# Tuning a minibinder against a Paenibacillus DUF5348 protein

A phenylalanine on one of the target's strands offers its aromatic ring to the starting binder, whose first helix, third helix and a loop all meet around it. The target is a DUF5348 domain-containing protein from Paenibacillus, possibly a single domain of it, and the binder is a 94-residue minibinder. Every structure and binding outcome described here was computed, not measured.

Target sequence: MTKDTMLQELLNLEVQLKEITHGLRQIEDTWSDHFDPADPDDMYLCSTFAKVEDKLSAVRRLIQGIGAQVIAQGTLIKNADGQYAIGNTGIMLTAGSAVEVLFRSSEQDAEWIESGVELCGEEYTLTGFPRLDLEGLTVRVKQYPSE

Starting binder: DILLEERKNLLKEYLRYKMERADREIEELRKKNEAVDEKVEKVKEEAEKRVEEIEEAIDDGESDLKLPRKAVDGLLDYLSDAILDIKLKIRFNQ

Predicted complex (target, then binder):
């Protein structure tokens, strides 16, 4: 088992999780057709299905994140136009893009923190870092598959 | 090299943003069903306490922010579970 084969297995699992979470949401949406509110065993199961759906949806987001394609990576540089270039890639930050910000917890440890690009008036901000000066941040732009 | 103060500010901004977002979601849920008011207040009190503890730990950090970083994740996990519990109480009238 390599990291590449494990990644592929997780991506395959995500496909199955999509169907399961969809089914759980459908049952949740029509819960009164499936569960007797006077039966505590039914209500426990109904509640538990909702909790399972939430946890599986969170797992799906994690898998989608590690499977998403990195389109550009680099240090943000503010141009004369007020736009931010991603290193020397030729790619600019655009509103609505999914990005990750590099956070170094120590000299030896770093992690990517999920973010997104927002345009607030004339200024770009990153989700989770609305007041942070963007110039100098190391980011990567990711492309997620549709649905 | 990123200066220590910039790393502290990044983690504080992340924490504060996530708290503001959680607070908005909790208040939206409270508007839907006032029966959860007591639960909401307990969750907010615990969250405010943990935020203060985490920010103090960030400020006290000398070069390694791993512990406050993990504490942020622990708080977010707590909030995620608490918000789900509130949603279930509203939906299932429990």

That ring belongs to target Phe103. In the starting model, the binder's first helix ran across it and on toward target Ile113 and the loop carrying Phe129. The far end of the binder's third helix lay against a helical region of the target that included Glu28, Met43, Lys51 and Lys55. Each round altered the running best, initially the starting design, and all substitutions were in the binder.

## Round 1: Tyr14→Glu + Arg91→Lys

Predicted binding for Tyr14→Glu + Arg91→Lys was about equal to that of the running best. In the first helix, Tyr14 had rested on target Ile113 and Phe129, while glutamate reached only Phe129. In the third helix, Lys91 preserved the arginine's salt bridge to target Glu28, as might be expected when one positive side chain replaces another.

Elsewhere, binder Arg69 lost its salt bridge to target Glu111, and binder Leu88 gained contact with target Ala50. Gains and losses may have cancelled. The starting design remained the running best.

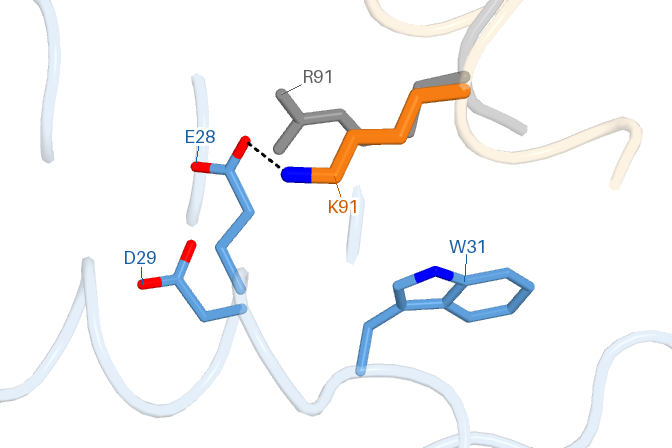
Arg91→Lys beside target Glu28, Asp29 and Trp31, with the old side chain gray, the new one orange and the target's residues blue. Dashes in these pictures mark polar contacts in a single prediction; the discussion ignores those that don't recur across predictions.

## Round 2: Leu88→Val

When Leu88→Val was introduced, modelled binding was essentially unchanged. This third-helix leucine had leaned on target Lys51, whose long hydrocarbon stem can serve as a nonpolar surface. The shorter valine touched target Ser47 instead. A smaller aliphatic group seemed adequate here, but it offered no advantage and was not kept.

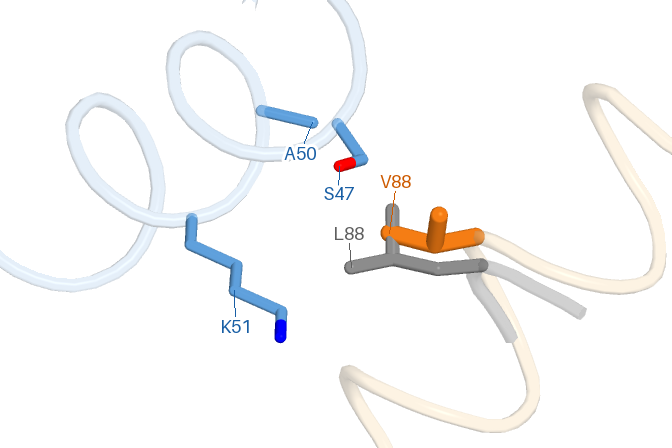
Leu88→Val with target Ser47, Ala50 and Lys51.

## Round 3: Glu13→Ala

Relative to the running best, Glu13→Ala was predicted to bind better. Glu13, in the first helix, had lain against target Phe129 and formed a salt bridge with target Arg131. Alanine gave up the bridge, kept Phe129 and added target Leu126. Nearby, binder Leu10 traded target Phe129 and Leu132 for Val101 and Ile113.

A likely explanation is that a methyl group suited this hydrophobic spot better than a carboxylate and let the helix settle differently. An exposed salt bridge can be worth little, because both partners are already well solvated by water. Ala13 was carried forward.

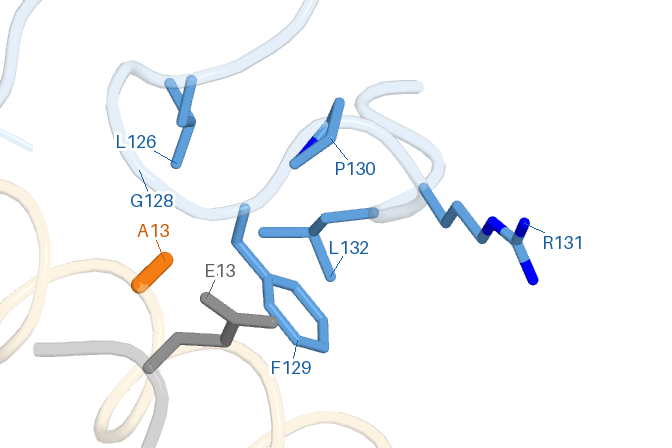
Glu13→Ala with target Leu126, Phe129, Arg131 and their neighbors.

## Round 4: Leu88→Gln

The binder with Leu88→Gln was a weaker predicted hit than the running best. Glutamine lost the leucine's contact with target Lys51 and only grazed target Cys46 and Ser47. Valine had also let go of Lys51 without a penalty, so that loss alone was an unlikely cause. More plausibly, the polar amide supplied neither useful packing nor a hydrogen bond. Leu88 stayed.

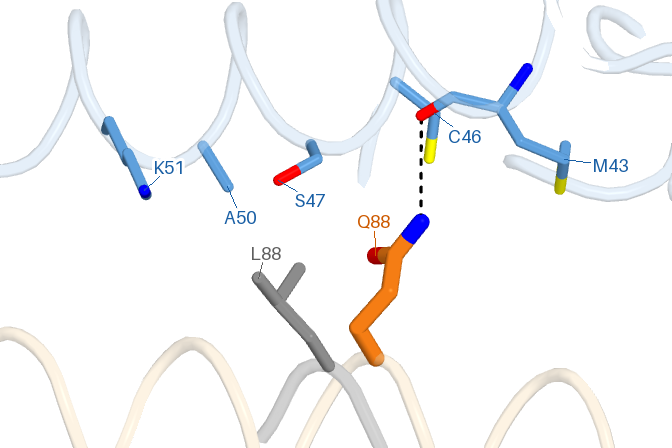
Leu88→Gln near target Cys46, Ser47 and Lys51.

## Round 5: Leu10→Phe + Lys12→Met + Ala13→Met + Leu84→Tyr

The variant with Leu10→Phe + Lys12→Met + Ala13→Met + Leu84→Tyr was judged far worse in predicted binding. It could not be placed reliably on the target, so its new contacts were unknown.

Beforehand, binder Leu10 had nestled against target Val101, Phe103 and Ile113, Lys12 against Phe129, and Ala13 against Leu126 and Phe129. In the third helix, Leu84 had met target Lys51 and Asp54. Larger side chains at positions 10 and 13 may have crowded the first helix, but no single substitution could be blamed. All were discarded.

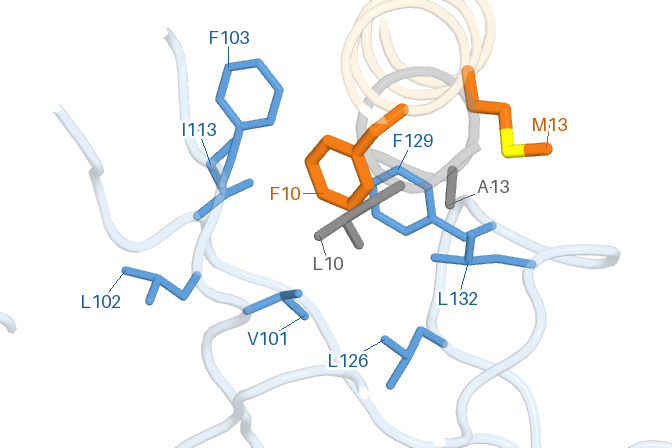
Leu10→Phe and Ala13→Met with target Val101, Phe103, Ile113, Leu126 and Phe129.

## Round 6: Arg7→Trp

Swapping in Arg7→Trp gave a binder expected to be weaker. Arg7, early in the first helix, had contacted target Arg104 and hydrogen-bonded to its backbone. Tryptophan spread across target Leu102, Phe103 and Arg104 but made no such bond. The broader contact apparently did not repay the loss of a polar anchor on the strand, and Arg7 was retained.

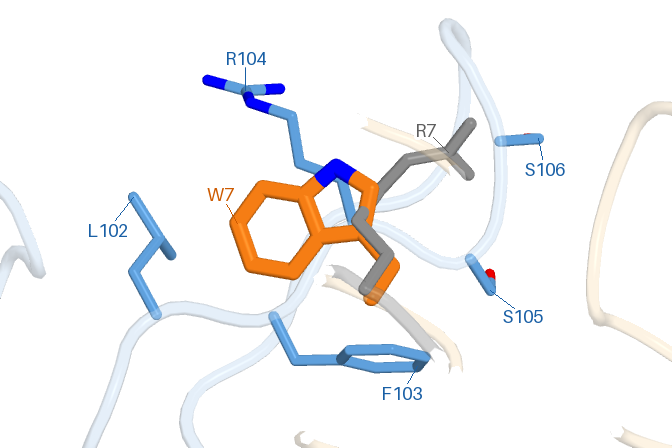
Arg7→Trp beside target Leu102, Phe103 and Arg104.

## Round 7: Leu88→Tyr

Predicted binding for Leu88→Tyr fell below that of the running best. Tyrosine left target Lys51, covered Cys46, Ser47 and Ala50, and hydrogen-bonded to Glu28. Binder Asp85 also gained a salt bridge to target Lys51.

Those contacts looked favorable, but in the first helix Tyr14 lost target Glu114 and Tyr17 lost target Gly116. The bulky ring may have shifted the whole binder, a cost that inspecting only the substituted residue would miss. The running best was unchanged.

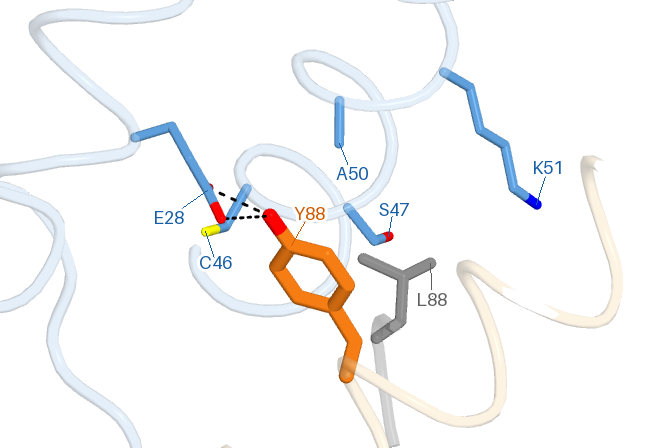
Leu88→Tyr with target Glu28, Cys46, Ser47, Ala50 and Lys51.

## Round 8: Arg7→Gln + Tyr17→Phe

With Arg7→Gln + Tyr17→Phe introduced, modelled binding improved. Gln7 kept the hydrogen bond to the backbone of target Arg104 and added contact with Phe103. It also removed a positive charge from beside that target arginine. Farther along the first helix, Phe17 stayed on target Glu114, Ser115 and Gly116, though it lacked the tyrosine's contact with Thr127. Glycine has no side chain, so a flat ring can lie close to its backbone.

Binder Glu6 and Leu10 now reached target Leu137, while Leu10 lost Phe103 and Ile113. Either substitution could have supplied the gain, and both were carried forward.

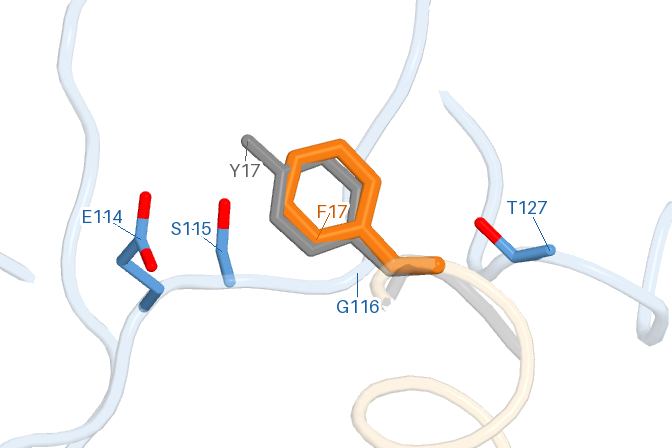
Tyr17→Phe with target Glu114, Ser115, Gly116 and Thr127.

## Round 9: Lys12→Leu + Leu84→Tyr

Compared with the running best, Lys12→Leu + Leu84→Tyr was predicted to bind worse. Lys12 had lain along target Phe129, which leucine hardly reached. Tyr84 kept target Lys51 and Asp54, added Ala50, and hydrogen-bonded to the backbone at Ser47 and Lys51.

However, binder Ala13 lost target Leu126 and binder Leu88 lost target Lys51. Poorer packing in both helices may have outweighed the new bonds, although the two substitutions could not be separated. Neither was kept.

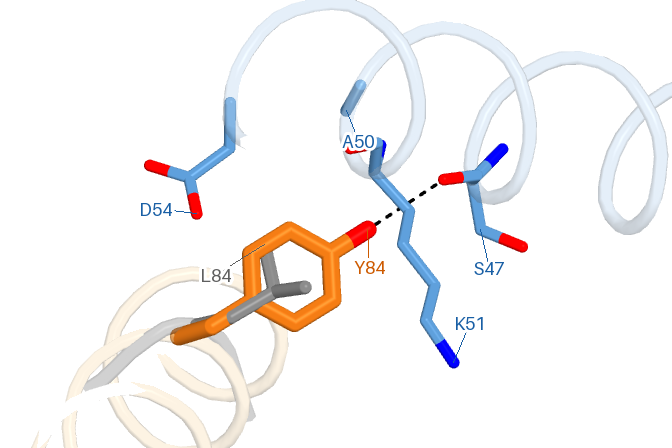
Leu84→Tyr with target Ser47, Ala50, Lys51 and Asp54.

## Round 10: Gln7→Asp + Leu29→Asn + Leu76→Met + Leu88→Lys

The binder with Gln7→Asp + Leu29→Asn + Leu76→Met + Leu88→Lys was a far weaker predicted hit. Its position on the target was too uncertain to interpret.

Aspartate may have been too short to reproduce the bond from Gln7 to the backbone of target Arg104, and Lys88 put a positive charge where leucine had touched target Lys51. Binder Leu29 and Leu76, in the first and third helices, had no consistent target contacts, but replacing them could have disturbed the binder's own fold. The set was dropped.

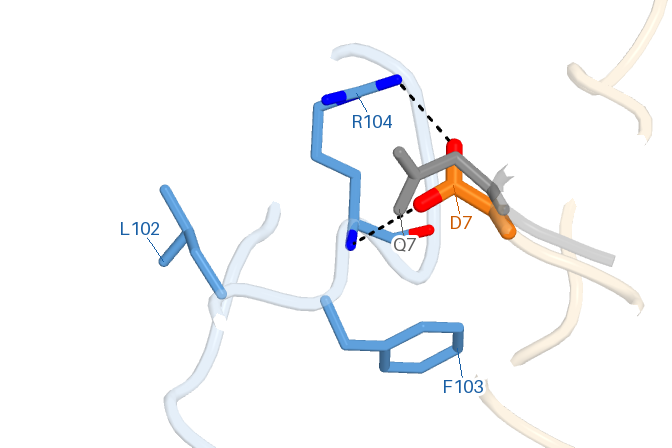
Gln7→Asp near target Leu102, Phe103 and Arg104.

## Round 11: Ala13→Ile + Phe17→Val + Arg21→Lys + Lys66→Tyr

The Ala13→Ile + Phe17→Val + Arg21→Lys + Lys66→Tyr variant was judged much poorer in computed binding. No dependable arrangement of the complex emerged.

Isoleucine added bulk where Ala13 had met target Leu126, and valine removed the ring lying over target Glu114 to Gly116. Both newcomers branch close to the backbone, which helices tend to disfavor. Lys21 retained the charge with which arginine had paired with target Glu114, whereas Tyr66 gave up the charge that had engaged target Asp109. Any of these could have contributed, and the running best stood.

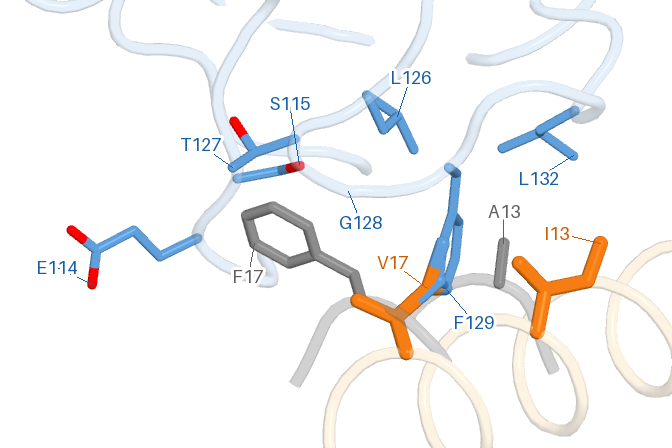
Phe17→Val and Ala13→Ile with target Glu114, Ser115, Leu126 and Phe129.

## Round 12: Ile2→Met

Swapping in Ile2→Met left the binder predicted to bind much like the running best. Neither side chain, in the loop at the binder's N-terminus, made lasting contact with the target. Binder Arg16 lost a hydrogen bond to the backbone of target Gly128, with no evident cost. The substitution was not adopted in this round.

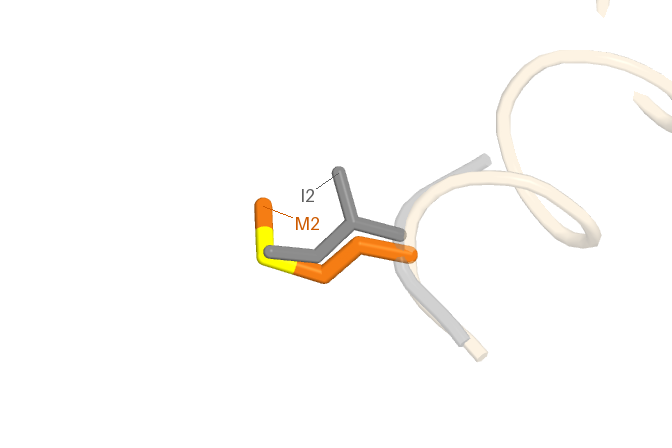
Ile2→Met, with no target residue close enough to be drawn.

## Round 13: Gln7→Glu + Lys12→Ile + Ala13→His + Glu20→Arg

Predicted binding for Gln7→Glu + Lys12→Ile + Ala13→His + Glu20→Arg was far below that of the running best. Glu7 preserved the glutamine's contacts with target Phe103 and Arg104, and Ile12 still touched target Phe129. His13 kept target Leu126 and added hydrogen bonds to Ser115 and the backbone of Thr127. Arg20 turned a like-charge encounter with target Glu118 into a salt bridge.

Against this, binder Glu6 lost target Leu137, and binder Asp81 lost its salt bridge to target Lys55. The contacts did not explain so large a drop, though crowding at position 13 was one possibility. Nothing was carried forward.

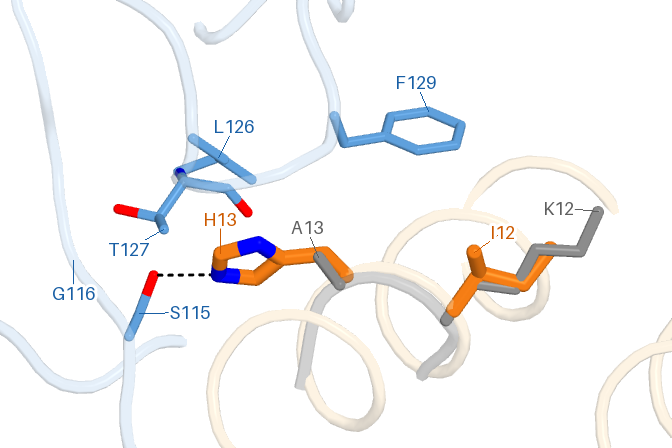
Ala13→His and Lys12→Ile with target Ser115, Leu126, Thr127 and Phe129.

## Round 14: Leu11→Asp + Leu65→Ala + Asp81→Ser + Phe92→Tyr

When Leu11→Asp + Leu65→Ala + Asp81→Ser + Phe92→Tyr was introduced, modelled binding weakened sharply. The prediction did not settle on a trustworthy binding mode.

Leu11 in the first helix and Leu65 in the loop had both covered target Phe103, so a charged group and a small methyl probably left that ring poorly buried. Ser81 could not replace the aspartate's salt bridge to target Lys55. Tyr92 added a hydroxyl where phenylalanine had sat against target Met43, Cys46 and Ser47. The individual costs were unknown, and all four were discarded.

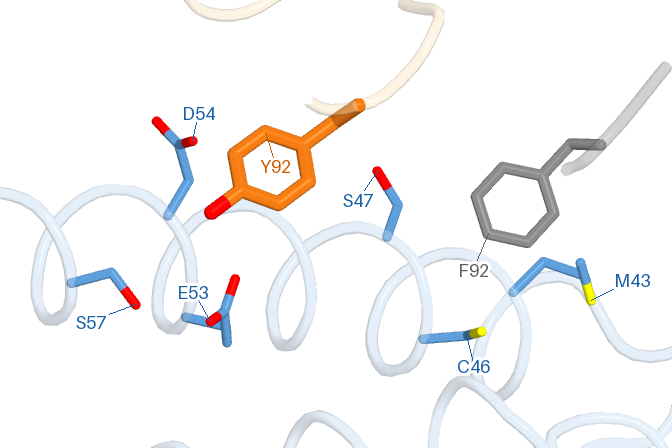
Phe92→Tyr, with the variant laid onto the earlier design's pose, near target Met43, Cys46 and Ser47.

## Round 15: Glu20→Gln

Relative to the running best, Glu20→Gln was predicted to bind about the same. Glu20, in the first helix, had sat near the similarly negative target Glu118. Neutral glutamine removed that pairing but only brushed target Glu118 and Thr127. The repulsion was presumably mild, perhaps screened by solvent, and Glu20 stayed.

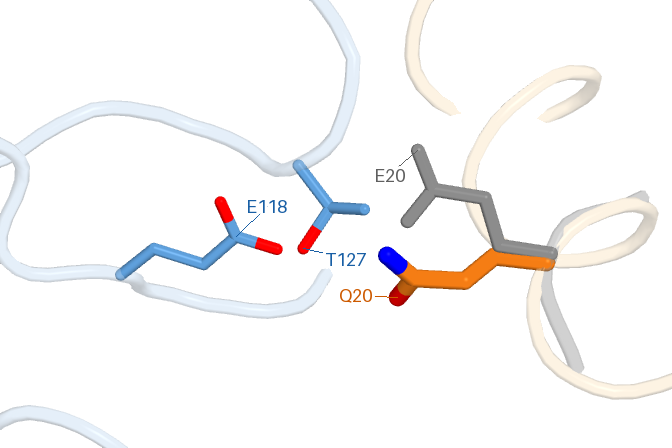
Glu20→Gln beside target Glu118 and Thr127.

## Round 16: Ile2→Met + Leu10→Ile + Tyr14→His + Lys31→Ser

The binder with Ile2→Met + Leu10→Ile + Tyr14→His + Lys31→Ser was a stronger predicted hit than the running best. Leu10 had touched target Val101, Leu126 and Leu137. Isoleucine, the same size but differently branched, gave up Leu126 and gained Phe103 and Ile113. His14 kept the tyrosine's contacts with target Ile113 and Glu114 and added a hydrogen bond to the Glu114 backbone.

Positions 2 and 31 had no persistent target contact before or after, and Met2 alone had made no clear difference. Positions 10 and 14 were therefore the likelier contributors, though neither was isolated. All four were kept.

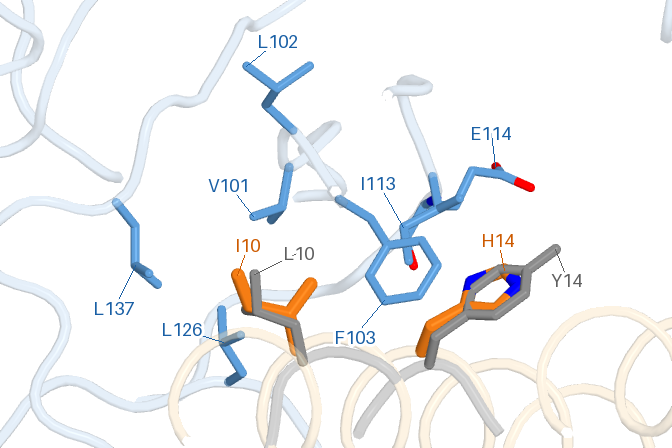
Leu10→Ile and Tyr14→His with target Val101, Phe103, Ile113, Glu114 and Leu137.

## What this target wants from a binder

The round 16 design was the best overall, with a confidently modelled interface and far better predicted binding than the start. It carried Ile2→Met + Arg7→Gln + Leu10→Ile + Glu13→Ala + Tyr14→His + Tyr17→Phe + Lys31→Ser.

Final binder: DMLLEEQKNILKAHLRFKMERADREIEELRSKNEAVDEKVEKVKEEAEKRVEEIEEAIDDGESDLKLPRKAVDGLLDYLSDAILDIKLKIRFNQ

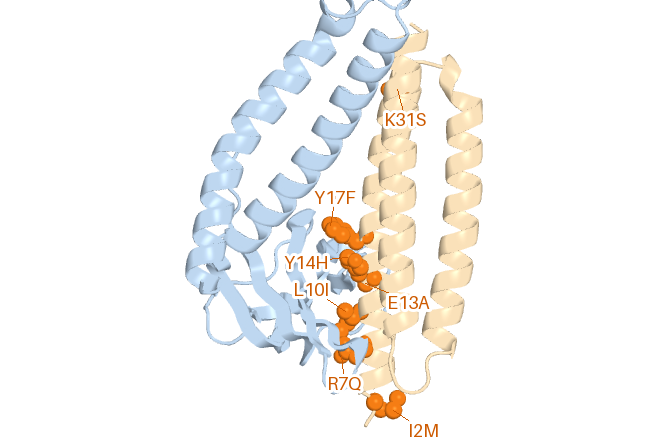
The whole final complex, with the target pale blue, the binder pale orange and the side chains that differ from the start as orange spheres.

The predictions favored a first helix fitted closely to the target's strands and the Phe129 loop. The clearest single lesson was alanine at binder position 13, facing target Leu126 and Phe129. The best design also had aliphatic side chains at 10, 11 and 65 around target Phe103, and a ring at 17 over target Gly116. Polar side chains at 7 and 14 bonded to the backbone of target Arg104 and Glu114.

Charged residues completed the modelled interface: binder Lys18 and Arg21 paired with target Glu114, Lys66 with Asp109, Arg69 with Glu111, Asp81 with Lys55, and Arg91 with Glu28 and Asp29. Binder Leu84 rested on target Lys51 and Asp54, and Phe92 on Trp31, Met43 and Cys46. Most of these were not tested individually.

The predictions favored leucine or valine at binder position 88 over glutamine or tyrosine, and argued against tryptophan at 7. Larger residues at 13, acids at 7, tyrosine at 84 and loss of the leucines at 11 and 65 appeared only in poorer combinations, so they call for caution without being individually ruled out. Overall, the models favored compact, well-fitted side chains over added bulk, even when that bulk brought new hydrogen bonds.